The target was a histidine kinase-like protein from Evansella cellulosilytica: MLPFKKKIVEASNSVVHFLECHEDNFIDLWEKSILLHDGDIHQQKVRENGYKMYDLVKRALRNTISEGEMKQLAEKVAKERMEAEINIGEFVYNNNVGRSIVVSYVFQSGLSRNDLQLIIDKVNTYFDHFCFLVVSEYTSLKENEKC

The starting design was a 94-residue minibinder: GKVEELKEYLDELSDEYDWIAEAEEKEKNGEKYLYVSVYPVEKVGDKEEFKEVAKRVAEKLLELGLADEEELKKVEAYYYGGNISLVIILKLPN

A model of the two together, with the target as the first chain:
């Protein structure tokens, strides 16, 4: 592999390592910043969802999530929110809170300017894609419910 | 072994295109998996080049016996906003 391509792979790995070192800080900040349902006091379940989201970001940066897996996860998330009668806008908001924190960590990870642009694009593409899949599935479930 | 042969092939393949092809072994719950990925050097890569790289990766997996036709038929490329990539997850013998 050409040296500049190895550097791209190394940049992704460096960011993933930085994210791993800040996992607990991420969860604490994310939990404080998200929208919670009125009466939802199951803090452990909220934190578990945060850890899962953070793990998915790390896997996305390492190219270890297949499209089939993404679709299956999005279906599960959409169905859970539909069955719980949760406004899907809450998911969008909470997902974007996660993105904002991850982006701030990428900027803190010590990458060069060119590597930052590449990694930020990967992070945004992942969050945008997963959000699209979840909202699309939720919308499909709503349409079928009306029939 | 066959996985090392694949990794060497993917390294060379990655030098021929503006794409990165790589493989990584991972263990989960005592089972071995092979993660094979193809992704662009830049945000948006040449779609025709991607098809060629993905085809060569699939053919090599078949040649080495690391995947069969049924496993490869289930594979979907990631696509969003003109960004294309591929991740194939294969179970290895323990």
């Amino acid at each position: 592999m050409l040296p500049f391509k190895k550097k791209i792979v190394e940049a992704s790995n460096s960011v993933v390592h930085f994210l791993e070192c800040h996992e607990d800080n991420f969860i604490d900040l994310w939990e404080k910043s998200i929208l919670l349902h009125d009466g939802d006091i199951h803090q452990q379940k909220v934190r578990e969802n945060g850890y899962k989201m953070y793990d998915l970001v790390k896997r996305a940066l390492r190219n270890t999530i297949s499209e089939g897996e993404m679709k299956q996860l999005a279906e599960k998330v959409a169905k859970e929110r539909m069955e719980a009668e949760i406004n899907i806008g809450e998911f969008v908001y909470n997902n974007n809170v996660g993105r904002s924190i991850v982006v701030s960590y990428v900027f803190q990870s010590g990458l060069s300017r060119n590597d930052l642009q590449l990694i930020i694009d990967k992070v945004n593409t992942y969050f945008d894609h997963f959000c699209f899949l979840v909202v699309s599935e939720y919308t499909s479930l709503k349409e079928n419910e009306k029939c | 072994g066959k996985v090392e042969e694949l990794k060497e092939y993917l390294d060379e393949l990655s030098d021929e295109y503006d794409w990165i092809a790589e493989a990584e072994e991972k263990e989960k719950n005592g089972e071995k998996y092979l993660y094979v990925s193809v992704y662009p050097v830049e945000k948006v890569g040449d779609k025709e080049e991607f098809k060629e790289v993905a085809k060569r990766v699939a053919e090599k997996l078949l040649e080495l016996g690391l995947a069969d036709e049924e496993e490869l038929k289930k594979v979907e490329a990631y696509y969003y906003g003109g960004n294309i990539s591929l991740v194939i997850i294969l179970k290895l013998p323990n």

The site was largely helical. The binder's first helix and the residues following it met the target's N-terminal M1, L2, K5, I8 and V9. Its strands and loops covered the target's N63–S66 loop, nearby E67 and K71, and a helical face running from D121 to F132. All structures and binding outcomes described here were computed, not measured. Each design was compared with the parent sequence, the best at that point.

## Design 1: D15I

Binder D15, in the first helix, lay against target M1 and L2 and hydrogen-bonded to the L2 backbone. The swap D15I was predicted to destabilize the complex severely and was dropped. No reliable pose emerged. Isoleucine cannot form a side-chain hydrogen bond, which may explain the loss.

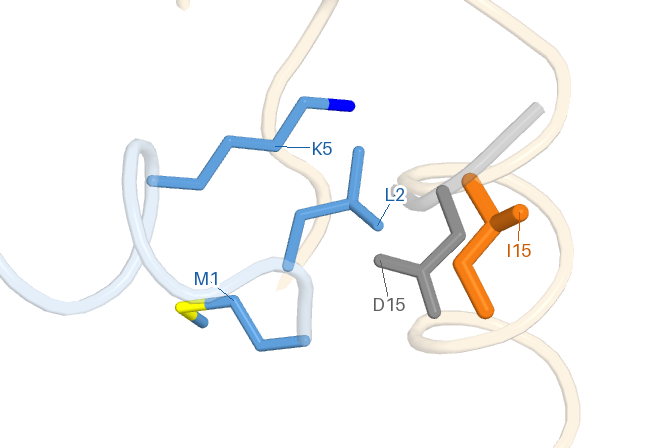
D15I near target M1, L2 and K5, with the old side chain gray, the new one orange and target residues blue. Throughout, dashed lines are the polar contacts of just the one model drawn; a bond that most other predictions lack is treated as absent in the text.

## Design 2: S14T and E76D

Helix residue S14 made a backbone hydrogen bond with target K5, while loop residue E76 touched target E67 and formed a salt bridge with K71. The calculation disfavored S14T with E76D, and the parent sequence stood. The binder's placement was uncertain. A shorter aspartate might reach K71 less easily, but neither swap was isolated.

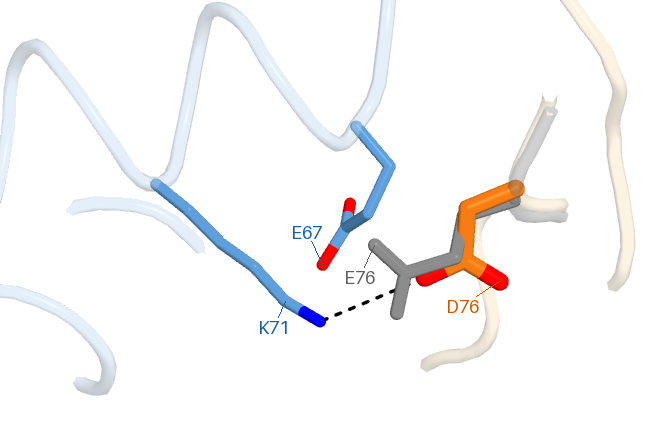
E76D beside target E67 and K71.

## Design 3: Y39I and Y78S

These swaps replaced two strand tyrosines: Y39, resting on target N63, and Y78, on target T125 and H129. The result was a far poorer predicted binder and was discarded. It had no dependable pose. Removing both rings probably cost packing surface, though their shares could not be separated.

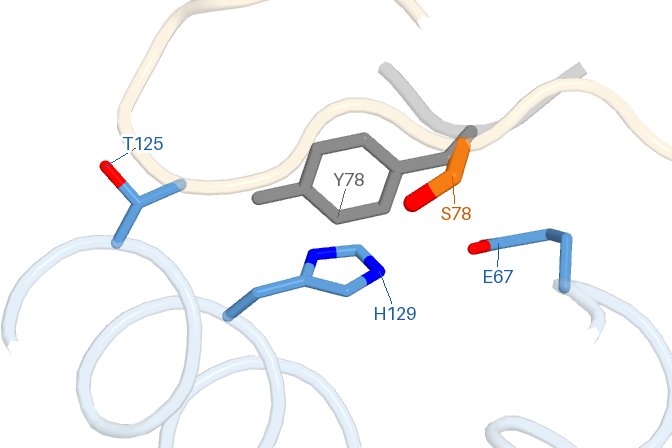
Y78S laid onto the earlier design's pose, with target E67, T125 and H129.

## Design 4: E22D

E22, on the first strand, only grazed target V9 and N63. Shortening it with E22D was predicted to be tolerated, with essentially no change, and E22 was kept. The aspartate made no lasting target contact, suggesting a peripheral position.

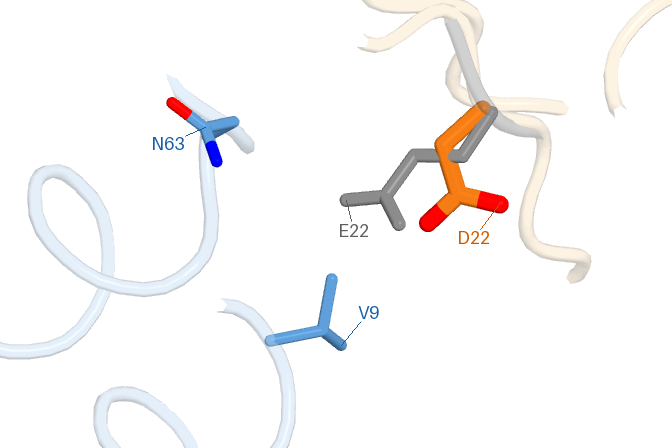
E22D near target V9 and N63.

## Design 5: E24Y and A77R

Strand residue E24 brushed target R62, and loop residue A77 brushed target E67. Together, E24Y and A77R were expected to hurt binding and were not adopted. No trustworthy pose was obtained. Lost charge attraction at 24 or added bulk at 77 could have been responsible.

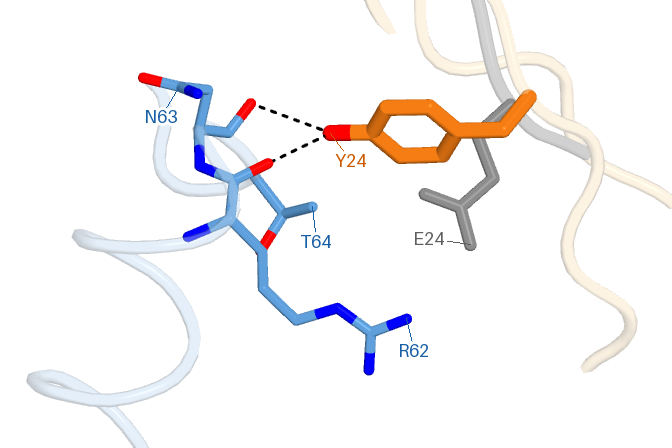
E24Y with target R62, N63 and T64.

## Design 6: K43A

Loop residue K43 lay against target D121. Trimming it with K43A was predicted to be damaging, so the lysine stayed. The variant could not be placed with confidence. A positive side chain presumably suited the acidic D121.

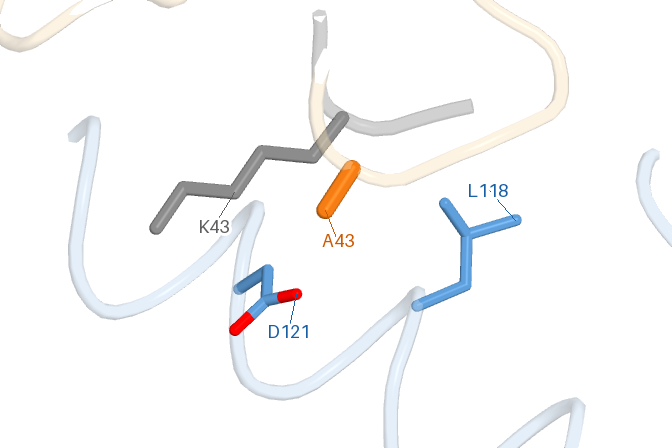
K43A near target L118 and D121.

## Design 7: K26E

K26, on the first strand, made only glancing contact with target T64. The charge reversal K26E was predicted to stabilize the complex and entered the parent sequence. E26 formed a salt bridge with target R62, and binder D15 gained a hydrogen bond to the target's M1 backbone. Replacing a positive charge with a negative one near the arginine was the likely benefit.

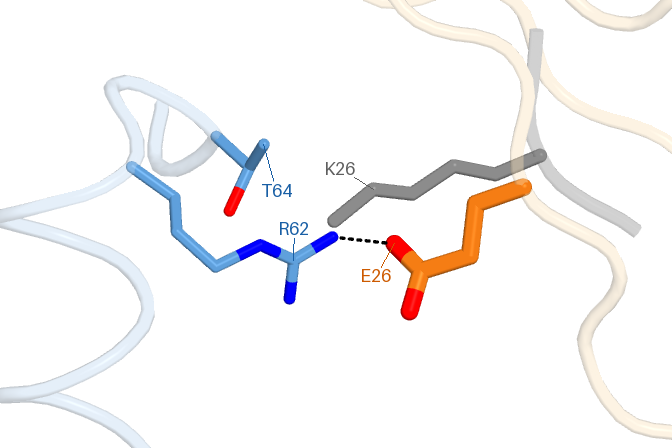
K26E with target R62 and T64.

## Design 8: K43D

In the new parent sequence, K43 touched target D121 only lightly. K43D gave a poorer predicted binder and was set aside. It placed a negative charge close to D121, although an unfavorable approach between binder E76 and target E67 disappeared. Together with K43A, this suggested that the lysine's charge mattered.

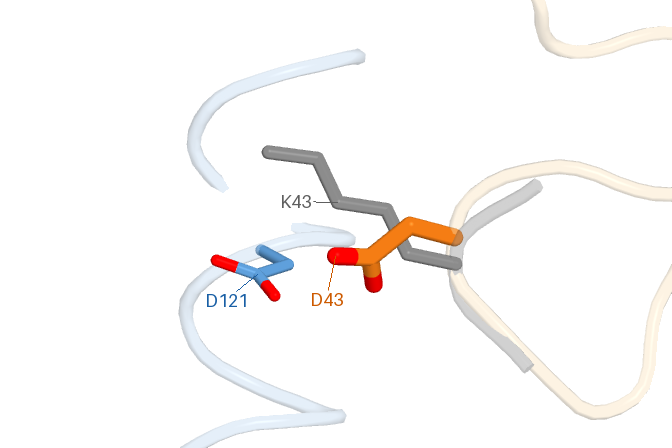
K43D beside target D121.

## Design 9: Y78M

Y78, on the third strand, rested on target T125 and H129. The calculation favored Y78M, which was carried forward. Methionine kept H129, left T125 and reached target S66, E67 and M70. Its flexible, unbranched chain may have fitted between these parts of the target better than a rigid ring.

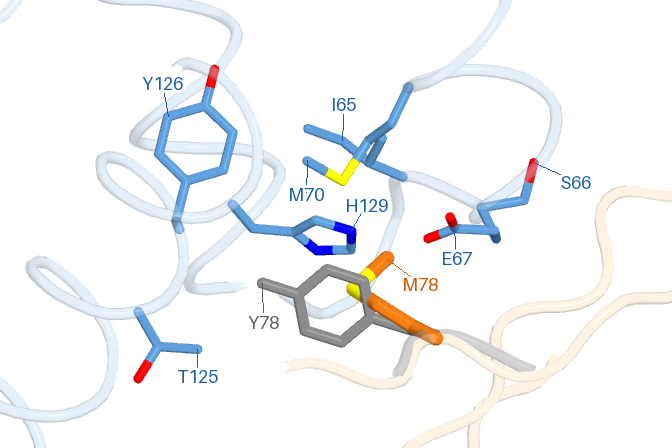
Y78M among target S66, E67, M70, T125 and H129.

## Design 10: Y80M

On the same strand, Y80 covered target D128, H129 and F132. Y80M was expected to hurt binding greatly and was rejected. Methionine touched T125 and H129 but lost D128 and F132, implying that this patch needed a broad aromatic face.

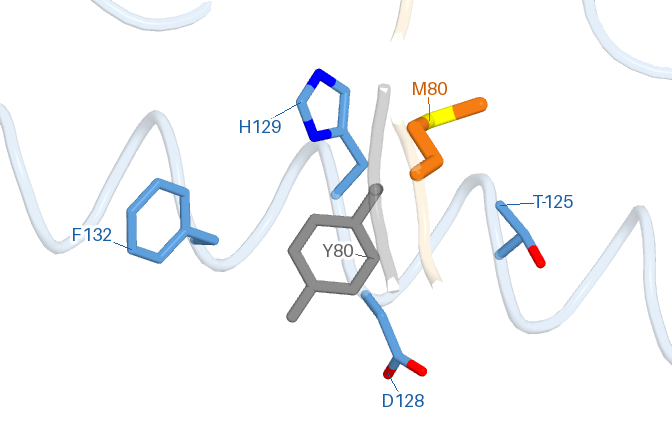
Y80M with target T125, D128, H129 and F132.

## Design 11: S14P and Y80K

S14 now touched target M1 alongside its backbone hydrogen bond with K5, and Y80 still covered target D128, H129 and F132. Combining S14P and Y80K was predicted to be highly damaging, and neither was kept. No credible pose resulted. Proline can distort a helix and lysine lacks a ring, so either might have contributed.

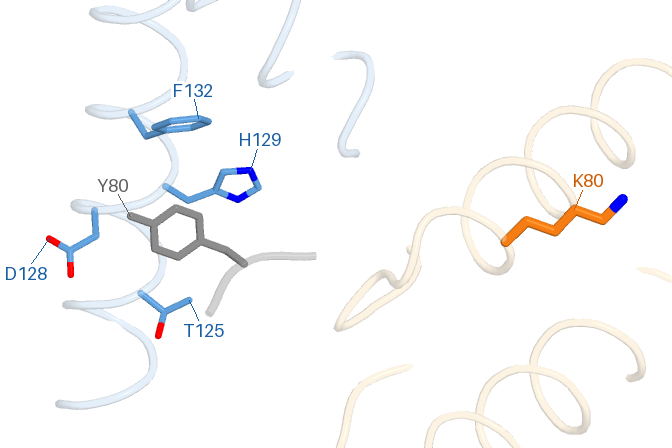
Y80K laid onto the earlier design's pose, with target T125, D128, H129 and F132.

## Design 12: E24N and E42L

By this stage E24 formed a salt bridge with target R62, whereas loop residue E42 had no stable target contact. E24N with E42L was predicted to destabilize the complex, leaving the parent sequence unchanged. N24 merely skimmed R62, L42 found no partner, and binder M78 lost target S66 and M70. The missing salt bridge was a plausible cause, though it was not isolated.

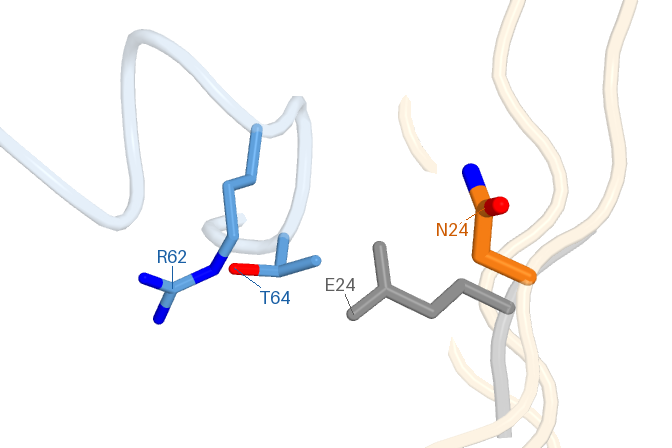
E24N near target R62 and T64.

## Design 13: M78L

M78 contacted target S66, E67, M70 and H129. The swap M78L was strongly disfavored by the calculation, and methionine remained. Leucine retained only E67 and H129, while binder N83 gained target T125. The shorter, branched side chain may have fitted poorly despite its similar hydrophobicity.

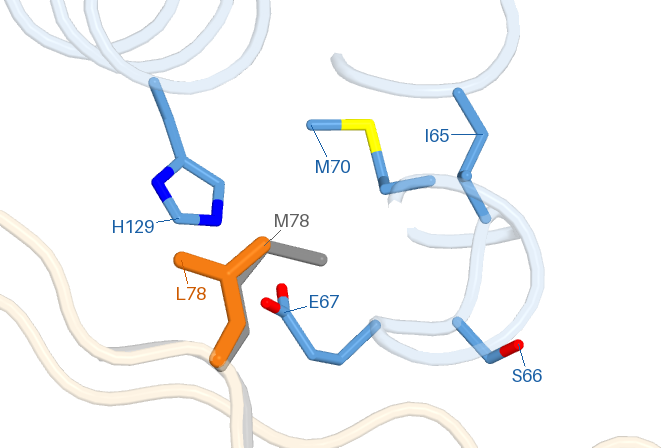
M78L among target S66, E67, M70 and H129.

## Design 14: A77N

Loop residue A77 had only marginal contact with target E67. A77N produced a much poorer predicted binder and was not retained. Its pose was unresolved, and the contacts did not explain so large an effect. The loop may have needed a small residue to hold its shape.

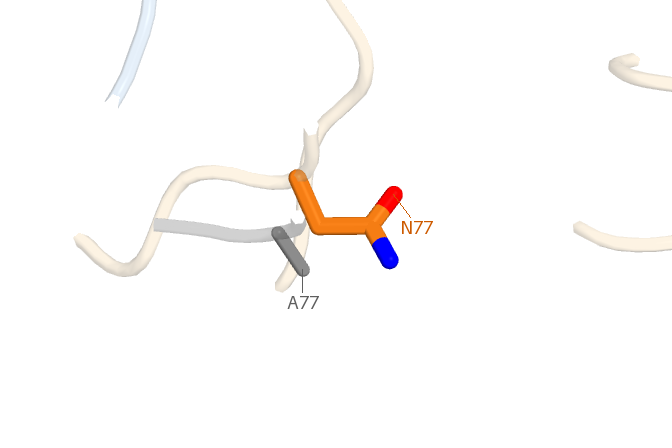
A77N, with no target residue close enough to be drawn.

## Design 15: Y80F and I89T

Y80 lay on target D128, H129 and F132, and I89, on the fourth strand, lay on target S66. The pair Y80F and I89T was predicted to be advantageous, and both joined the parent sequence. F80 kept all the tyrosine's partners, while T89 scarcely reached S66. Binder D15 gained target L2 and N83 gained T125, but I20 lost V9 and M78 lost S66 and M70. The tyrosine hydroxyl thus seemed dispensable, as did those methionine contacts, but neither swap could be credited alone.

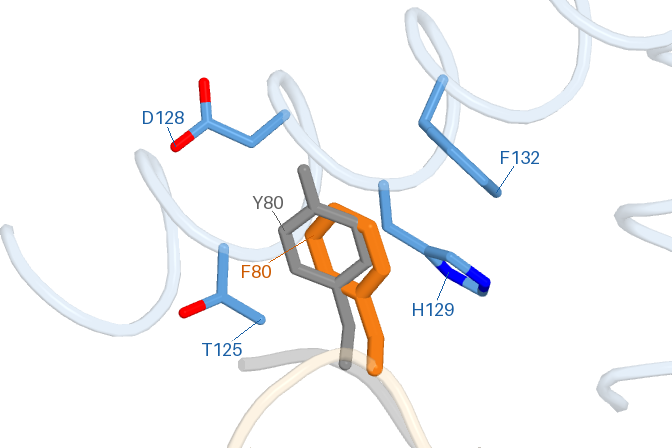
Y80F with target T125, D128, H129 and F132.

## Design 16: E76Y

E76 touched target E67 and K71, sitting near the like charge of the former and forming a salt bridge with the latter. E76Y was expected to hurt binding badly and was dropped. Tyrosine made no persistent target contact, and binder N83 lost target T125, although I20 regained V9. The salt bridge apparently outweighed any repulsion from E67.

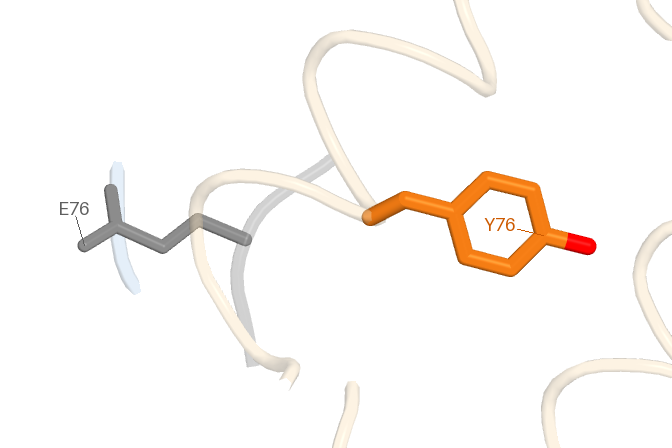
E76Y with the old binder laid onto the new pose and no target residue close enough to be drawn.

## The final sequence and the target's preferences

Design 15, carrying K26E, Y78M, Y80F and I89T, was the best overall and a far better predicted binder than the start, with a confidently modelled interface: GKVEELKEYLDELSDEYDWIAEAEEEEKNGEKYLYVSVYPVEKVGDKEEFKEVAKRVAEKLLELGLADEEELKKVEAMYFGGNISLVITLKLPN

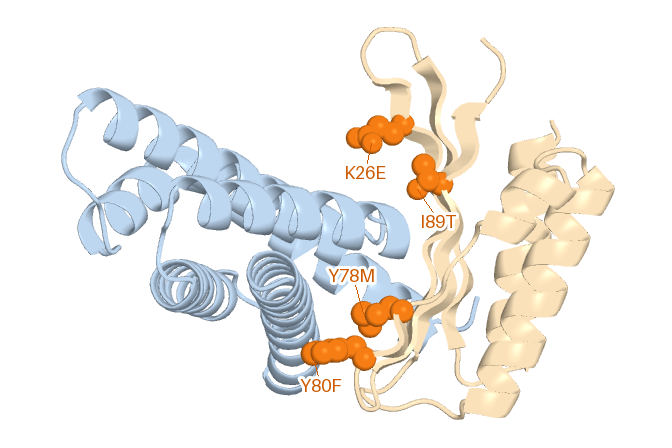
The whole final complex, with the target pale blue, the binder pale orange and side chains that differ from the start as orange spheres.

The predictions favored an aromatic ring at binder position 80, against target D128, H129 and F132, and a flexible methionine at 78, beside target E67 and H129. They also favored complementary charges: glutamate at 26, and probably 24, for target R62, glutamate at 76 for K71, and lysine at 43 near D121.

At the target's N-terminus, the preferred arrangement kept binder D15 hydrogen-bonded to the L2 backbone, with S14, Y17 and W19 making backbone hydrogen bonds with K5. Binder Y35, S37, Y39 and V87 covered the target's N63–S66 loop, though none was tested alone.

The calculations argued most strongly against isoleucine at 15, tyrosine at 76, asparagine at 77, leucine at 78 and methionine at 80, and also against removing or reversing the charge at 43.